# Mutating a minibinder against a Saccharibacillus DNA-binding domain

The binder covers a patch of helices and loops where arginines and glutamates flank aromatic and aliphatic side chains. This surface belongs to a Saccharibacillus protein annotated as containing a methylated-DNA-[protein]-cysteine S-methyltransferase DNA binding domain.

Target sequence: MNEKERLRAEFDAEFLKELEAAEAEERQAAGRIADEEYSTAEQEWQALAPFTRAVVETIRAIPRGKVMSYGQVAAAAGSPRGARQVVRILHTLSRKYALPWHRVVNIRGEIALDEHGGGGEQQERLEAEGVEFGLGGKIDLSRYRHDGDS

Starting binder, 69 residues: DEEEEAERLYERARRLARELRDELPERDGDRIYLDHLLNLAETDDEEERREVYEDMIRFVEEVRRERAQ

Co-folded model of the target and the binder:
Amino acid sequence: MNEKERLRAEFDAEFLKELEAAEAEERQAAGRIADEEYSTAEQEWQALAPFTRAVVETIRAIPRGKVMSYGQVAAAAGSPRGARQVVRILHTLSRKYALPWHRVVNIRGEIALDEHGGGGEQQERLEAEGVEFGLGGKIDLSRYRHDGDS
Amino acid sequence: DEEEEAERLYERARRLARELRDELPERDGDRIYLDHLLNLAETDDEEERREVYEDMIRFVEEVRRERAQ
Repeated sequence: MNEKERLRAEFDAEFLKELEAAEAEERQAAGRIADEEYSTAEQEWQALAPFTRAVVETIRAIPRGKVMSYGQVAAAAGSPRGARQVVRILHTLSRKYALPWHRVVNIRGEIALDEHGGGGEQQERLEAEGVEFGLGGKIDLSRYRHDGDS
Repeated sequence: DEEEEAERLYERARRLARELRDELPERDGDRIYLDHLLNLAETDDEEERREVYEDMIRFVEEVRRERAQ
């Protein structure tokens, strides 16, 4: 056996060994992660009321630099009178589902202001996304309102 | 009159909500909730407005009660 043939045989054996190890590692990791995360997250998601899921989906779909009103979110989720329920959903589920809670404003394009007229973190996040606050701290909804889709 | 009494109660509710909000950390879920309640309270629908203020008062009282334990 000459040197060239021996080097090729060693390469093939090491390659097959590496391939088998990579396949085993991938299989083990995929199985462990999928089992734990799928069962918990899926169960919690399926336990949500249909309106609650629709609200979560509607809010998550608001693009960066756009806003919706509470009533607009409620209407898009199937219950036009559900603005208060939208606020409760923002309370209980914003952290869990990483909701862009800052993109939900009132029907006048206003956000809560502190005693000095500043909008706090909500204003900071909206400004970082390119939303401009006009006179009186109002957002021009003709520019920034998201349609809320079908 | 009845309208003046309601507005005084609403002003008190807003003050209590803002005081509690300012005690809470930024990004705290209860702080975010209070901000959204204060926003929704600026509605033109008087029945919805009253209901929002009732939610606001109830929440402030609940949180204060829990913290007093």

All structures here are computer-generated, and their effects on binding are predicted rather than measured. Each candidate adds binder mutations to the baseline, the best design so far, and is compared with it.

Candidate 1. E26R + E51L changes a loop glutamate lying near the like-charged target E121 and a helix 3 glutamate salt-bridged to target R84. Following these mutations, the binder is predicted to bind more tightly, and it becomes the baseline. R26 pairs with target E124, while L51 packs against target R8 and R84. Trading repulsion for attraction plausibly helps, though neither mutation is tested alone.

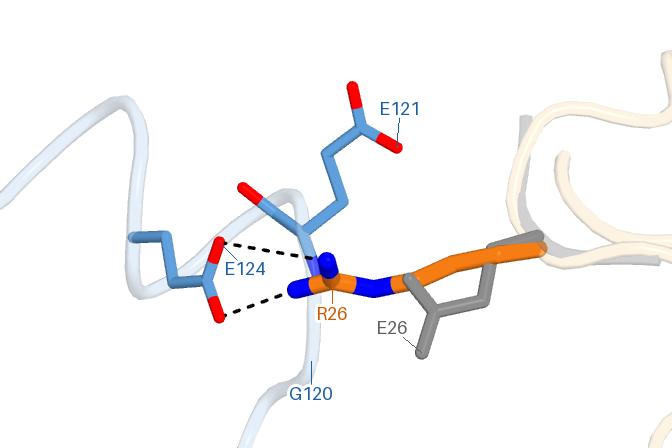
E26R near target G120, E121 and E124, with the old side chain gray (laid onto the new pose), the new one orange and the target blue. These views use one predicted model apiece and draw its polar contacts as dashes; the text follows the consensus of the predictions, so the two can differ.

Candidate 2. L38V + L40R alters helix 2, where L38 grazes target A112 and L40 nestles among target Y70, A83, R84 and V87. The pair makes predicted binding much worse, so the baseline stays. No reliable pose emerges. Arginine probably suits this largely nonpolar site beside R84 poorly.

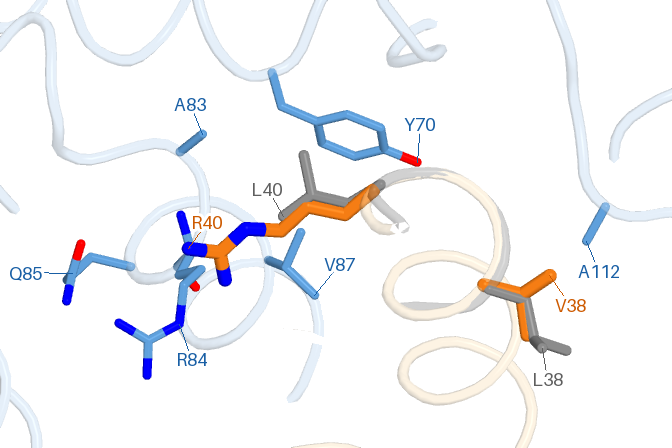
L38V + L40R laid onto the baseline pose, near target Y70, R84, V87 and A112.

Candidate 3. N39F + L40V replaces that same leucine and its neighbor, which hydrogen-bonds to target Y70, N106 and E110 and rests against I111. Per the model, binding falls sharply. The complex cannot be placed with confidence; phenylalanine may crowd its site, or valine may underfill the leucine's.

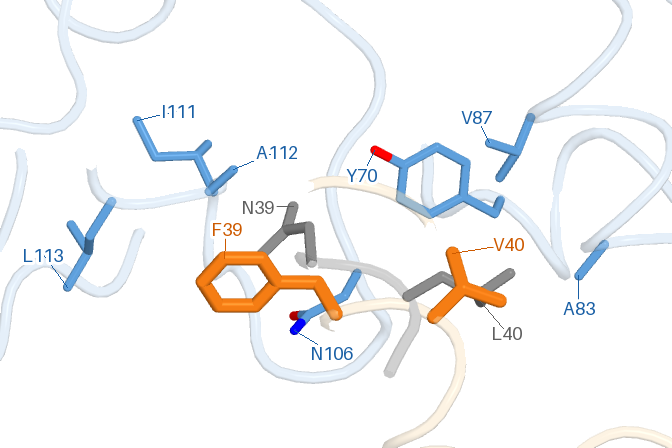
N39F + L40V near target Y70, V87, N106 and I111.

Candidate 4. H36R + L40D + D55E again changes L40, along with H36, which hydrogen-bonds to target Y70 and contacts V87 and L90, and D55, which pairs with target R84 and R88. According to the model, the trio greatly decreases binding. No dependable pose results, perhaps because charged groups now face nonpolar surface.

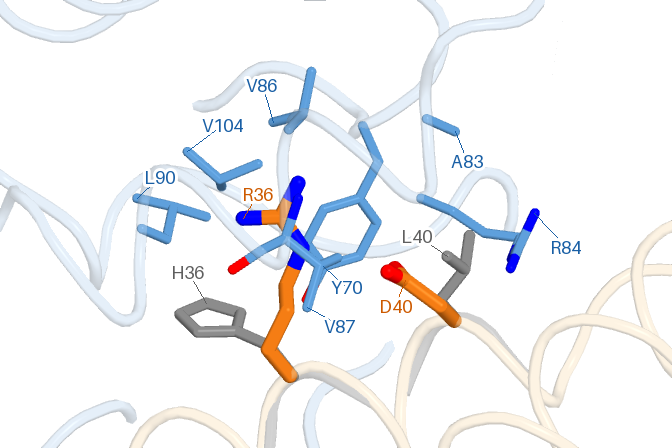
H36R + L40D laid onto the baseline pose, near target Y70, V87 and L90.

Candidate 5. D30S + N39H changes helix 2 residues that hydrogen-bond to target H91 and Y70, respectively. The predicted effect is strongly detrimental, and the pose is uncertain. Serine may fall short of H91, while histidine, like phenylalanine, may be too bulky at 39.

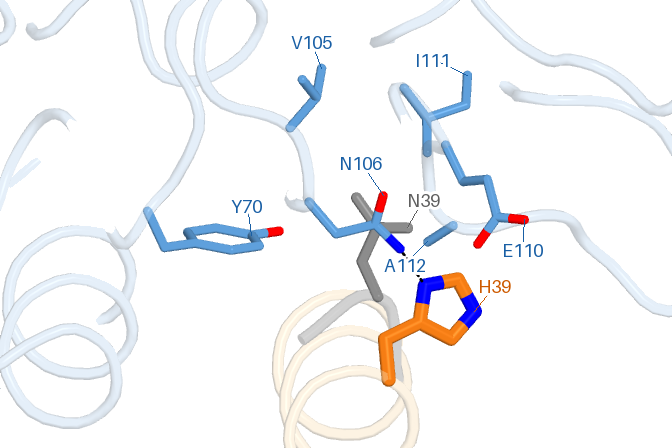
N39H near target Y70, N106, E110 and I111.

Candidate 6. L51M + F59Y alters helix 3, where L51 touches target R8 and R84 and F59 lies against target H91. Carrying these mutations, the binder is expected to attach less firmly. M51 keeps only R84. Y59 gains a hydrogen bond to H91 as binder D30 loses its own, so the new bond may merely displace an old one.

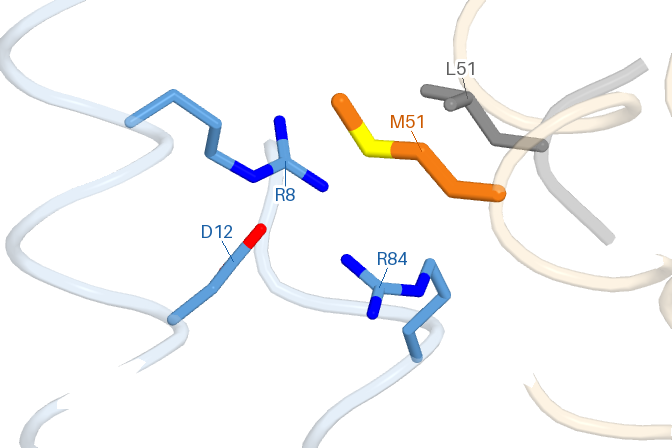
L51M near target R8, D12 and R84.

Candidate 7. R21D + E42N replaces a helix 1 arginine bonded to the backbone of target L113 and a helix 2 glutamate salt-bridged to target R108. Following this change, the binder is predicted to bind far less tightly. D21 has no lasting contact, probably for lack of reach. N42 hydrogen-bonds to target R108 and E110 but forms no ion pair.

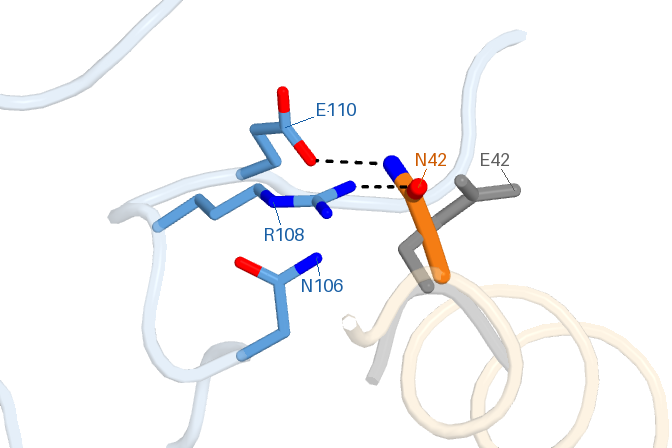
E42N near target N106, R108 and E110.

Candidate 8. L51G + Y53H changes the leucine against target R8 and R84 and a helix 3 tyrosine with no stable target contact. The pair makes predicted binding better and enters the baseline. G51 only brushes R84, and H53 still has no stable contact. The contacts do not explain the gain, but leucine's packing at 51 appears dispensable.

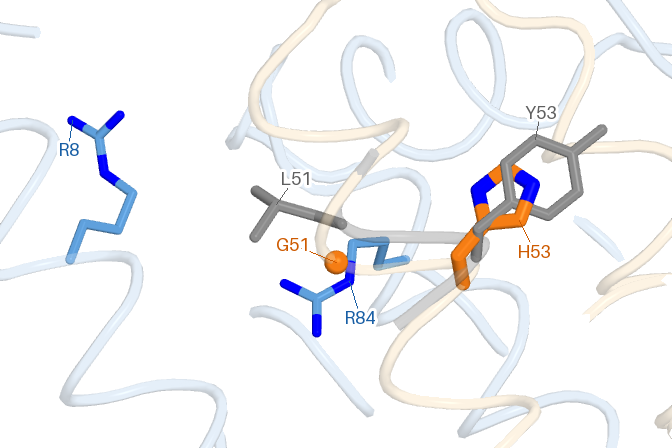
L51G + Y53H with target R8 and R84.

Candidate 9. R27N + L40W replaces a loop arginine paired with target E121 and the leucine among target Y70, A83, R84 and V87. Per the model, binding drops steeply. N27 loses the salt bridge. W40 keeps the leucine's partners, but binder H36 comes off V87, and binder E48 and V52 off R84, suggesting that the large ring wedges the surfaces apart.

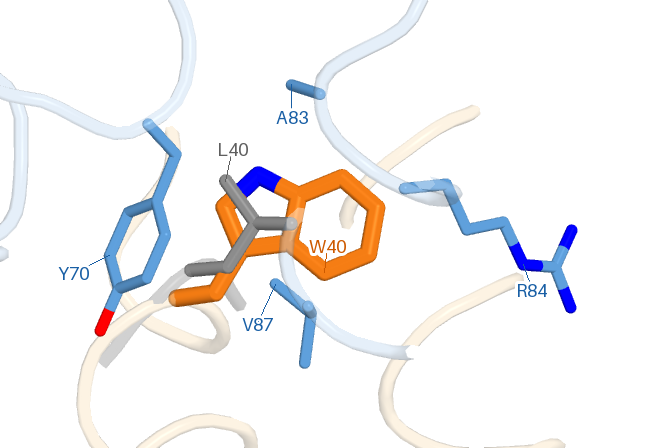
L40W near target Y70, A83, R84 and V87.

Candidate 10. L37V + L40Y + D44N changes two leucines that touch target V87 and a loop aspartate paired with target R108. According to the model, this greatly decreases binding. V37 and Y40 retain their partners, but N44 lets go of R108, and binder H36 again leaves V87. Lost charge and added bulk may both contribute.

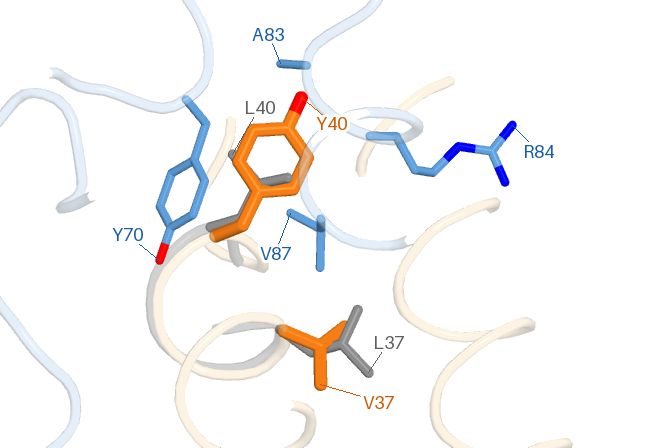
L37V + L40Y near target Y70, A83, R84 and V87.

Candidate 11. R26Y + V52Y replaces the arginine now bridging target E121 and E124 and a helix 3 valine against target R84. The computed effect is very unfavorable. Uncharged Y26 only skims target G120 and E121. Y52 still meets R84, but binder L40 no longer does, which hints at crowding.

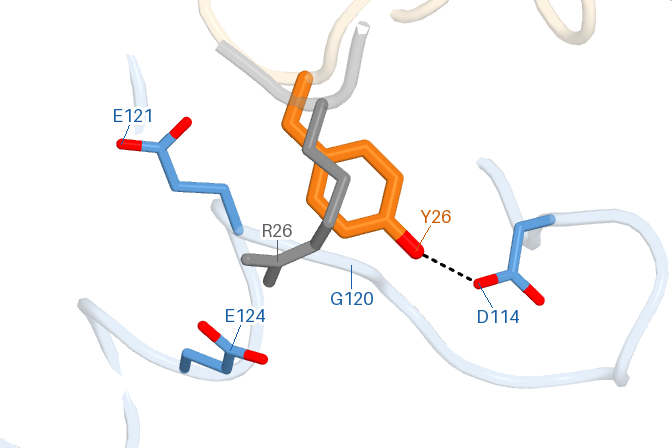
R26Y near target G120, E121 and E124.

Candidate 12. L37M + E42K + F59H changes residues that contact target V87, R108 (through the binder's backbone) and H91, respectively. Carrying all three, the binder is expected to attach much less firmly. M37 and K42 keep their contacts, but H59 scarcely reaches H91 and binder L40 loses V87. Looser nonpolar packing is a plausible cause.

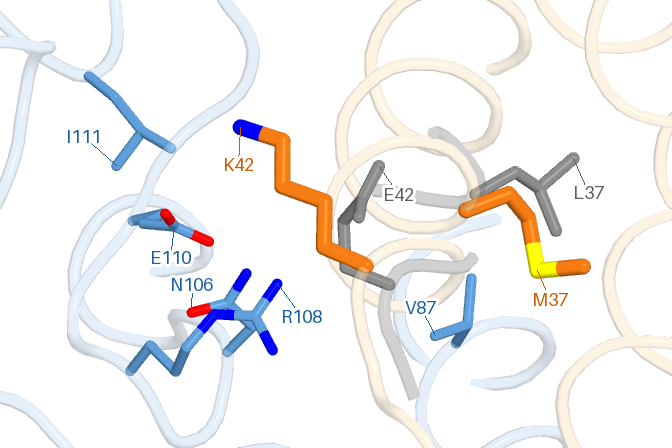
L37M + E42K near target V87, R108 and E110.

Candidate 13. D35Q + L40W + F59N alters a helix 2 aspartate against target A112, the leucine beside target V87 and the ring on target H91. Following these mutations, predicted binding is far weaker. Q35 bonds to the A112 backbone, but W40 misses target R84 and V87, and N59 hardly meets H91. The added hydrogen bond apparently cannot offset the lost packing.

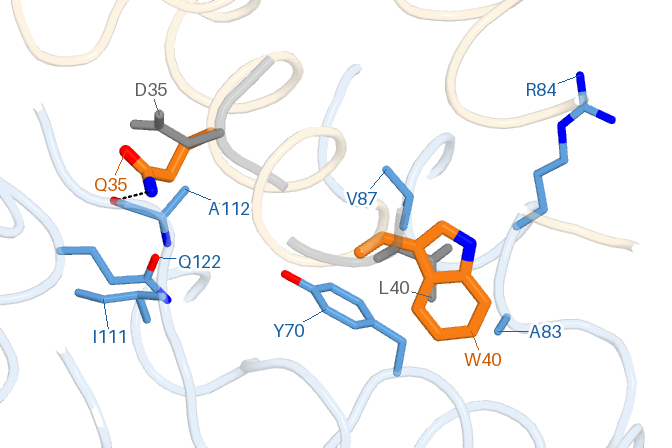
D35Q + L40W near target Y70, V87 and A112.

Candidate 14. E42H + E47Y + F59E changes the residue whose backbone bonds to target R108, a helix 3 glutamate paired with target R81 and the ring on target H91. The trio makes predicted binding much worse. H42 and E59 make only glancing contacts, and Y47 holds none steadily, so any of these losses could be responsible.

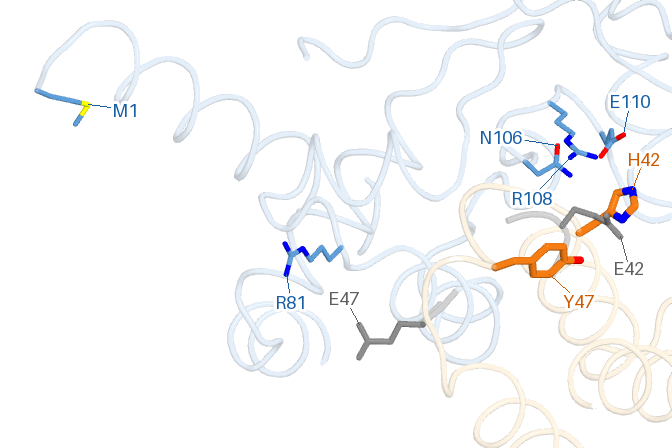
E42H + E47Y near target R81, N106, R108 and E110.

Candidate 15. L40K + E47K replaces the leucine beside target R84 and the glutamate paired with target R81. Per the model, binding moves far downward, with no trustworthy pose. Both lysines would face arginines, making repulsion a likely cause.

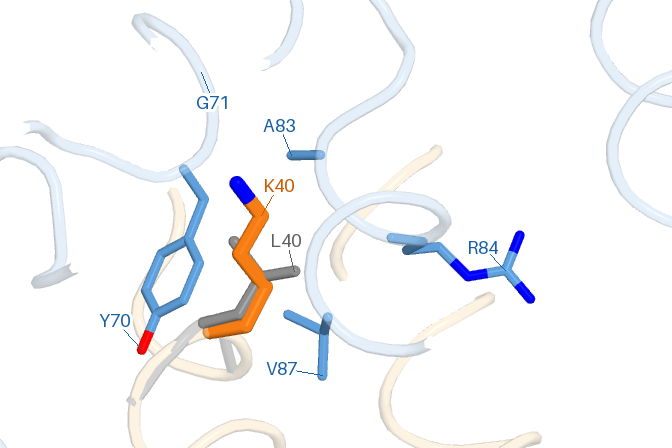
L40K laid onto the baseline pose, near target Y70, A83, R84 and V87.

Candidate 16. R21Y + D55E changes the arginine bonded to the target L113 backbone and the aspartate bridging target R84 and R88. According to the model, the pair decreases binding substantially. Y21 packs against L113 without the hydrogen bond, and E55 loses its salt bridges. Side-chain length seems to matter at 55, since the charge is unchanged.

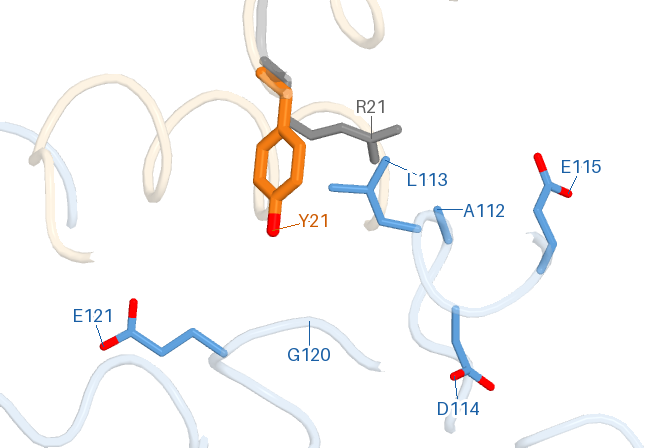
R21Y near target A112, L113, D114 and E115.

Candidate 17. D35N + N39A + E42R alters helix 2, where D35 touches target A112, N39 sits by target Y70, N106, E110 and I111, and the E42 backbone bonds to target R108. The predicted effect is favorable, and this becomes the baseline. N35 stays on A112, and A39 keeps the packing and the backbone bond to N106. R42 gains a salt bridge with E110, which may outweigh its closeness to positive R108, though no mutation can be credited alone.

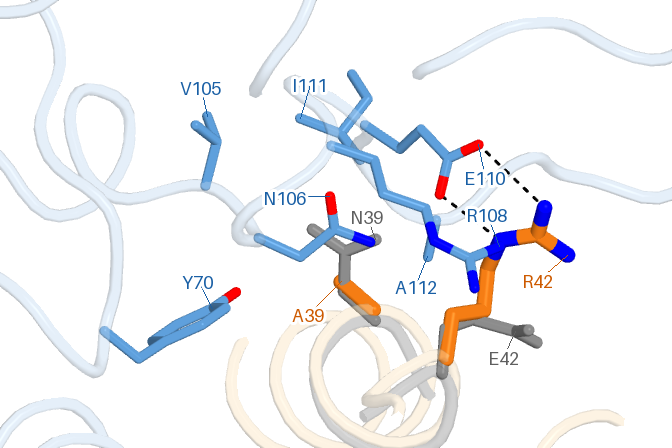
N39A + E42R near target Y70, N106, R108 and E110.

Candidate 18. R26E + E48R reverses the charges of the arginine paired with target E121 and E124 and a helix 3 glutamate against target R84. Carrying both, the binder is expected to attach far less firmly. No convincing pose appears, probably because each new residue faces its own charge.

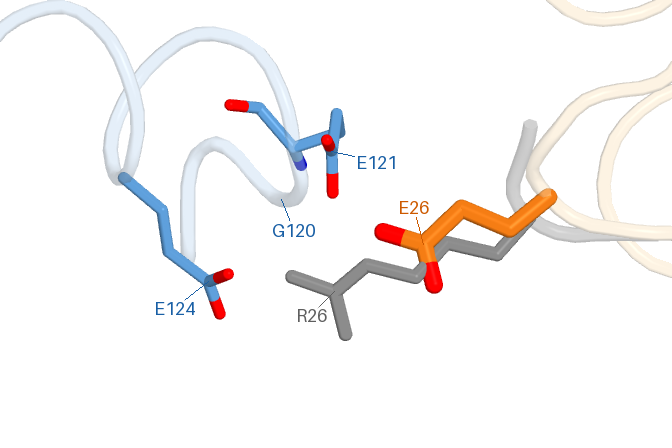
R26E laid onto the baseline pose, near target G120, E121 and E124.

Candidate 19. D30S + H36R replaces the aspartate bonded to target H91 and the histidine that bonds to target Y70 and W101 while touching V87, L90 and V104. Following this change, the binder is predicted to bind much less tightly. Those hydrogen bonds vanish, the pose shifts and binder R26 loses its salt bridges. Arginine seems unable to reproduce the histidine's fit, though the shorter S30 may share the blame.

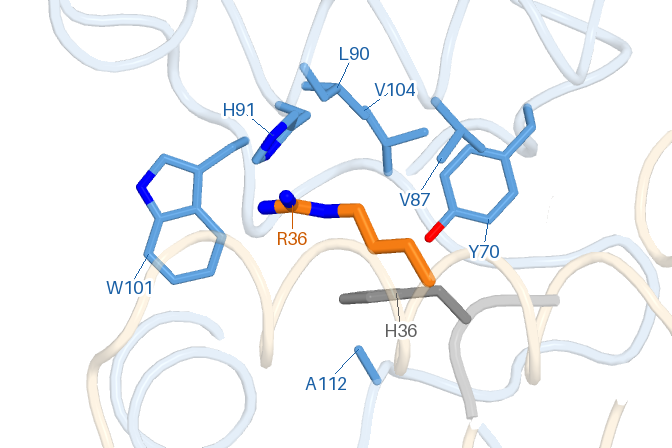
H36R near target Y70, V87, L90, W101 and V104.

The best design is candidate 17, carrying E26R + D35N + N39A + E42R + E51G + Y53H. Its modelled interface is confident, and its predicted binding is far better than the starting binder's.

Final sequence: DEEEEAERLYERARRLARELRDELPRRDGDRIYLNHLLALARTDDEEERRGVHEDMIRFVEEVRRERAQ

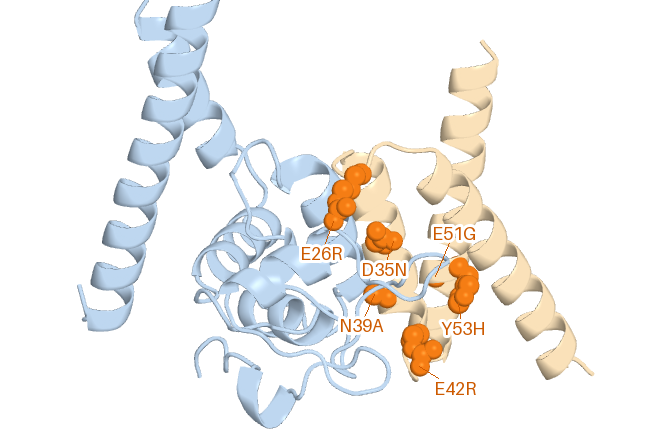
The final complex, with the target pale blue, the binder pale orange and side chains that differ from the start as orange spheres.

Because mutations always come in groups, preferences at single positions are inferences. The predictions favor a closely fitted helix 2, with binder H36 and L40 against the target's Y70 and V87, a small residue at 39 and D30 bonded to target H91. Phenylalanine at 59 suits the same histidine. Around this center they favor complementary charges: binder R26 and R27 facing target E121 and E124, R42 reaching target E110, and D44, E47 and D55 meeting target R108, R81 and the R84/R88 pair, respectively. Binder R21 supplies a long hydrogen-bond donor for the target L113 backbone, while position 51 needs no side chain.

The predictions argue against replacing L40 with a charged, aromatic or smaller residue, placing a ring at 39, putting arginine at 36, lengthening D55, or giving up the salt bridges to the target's glutamates and arginines.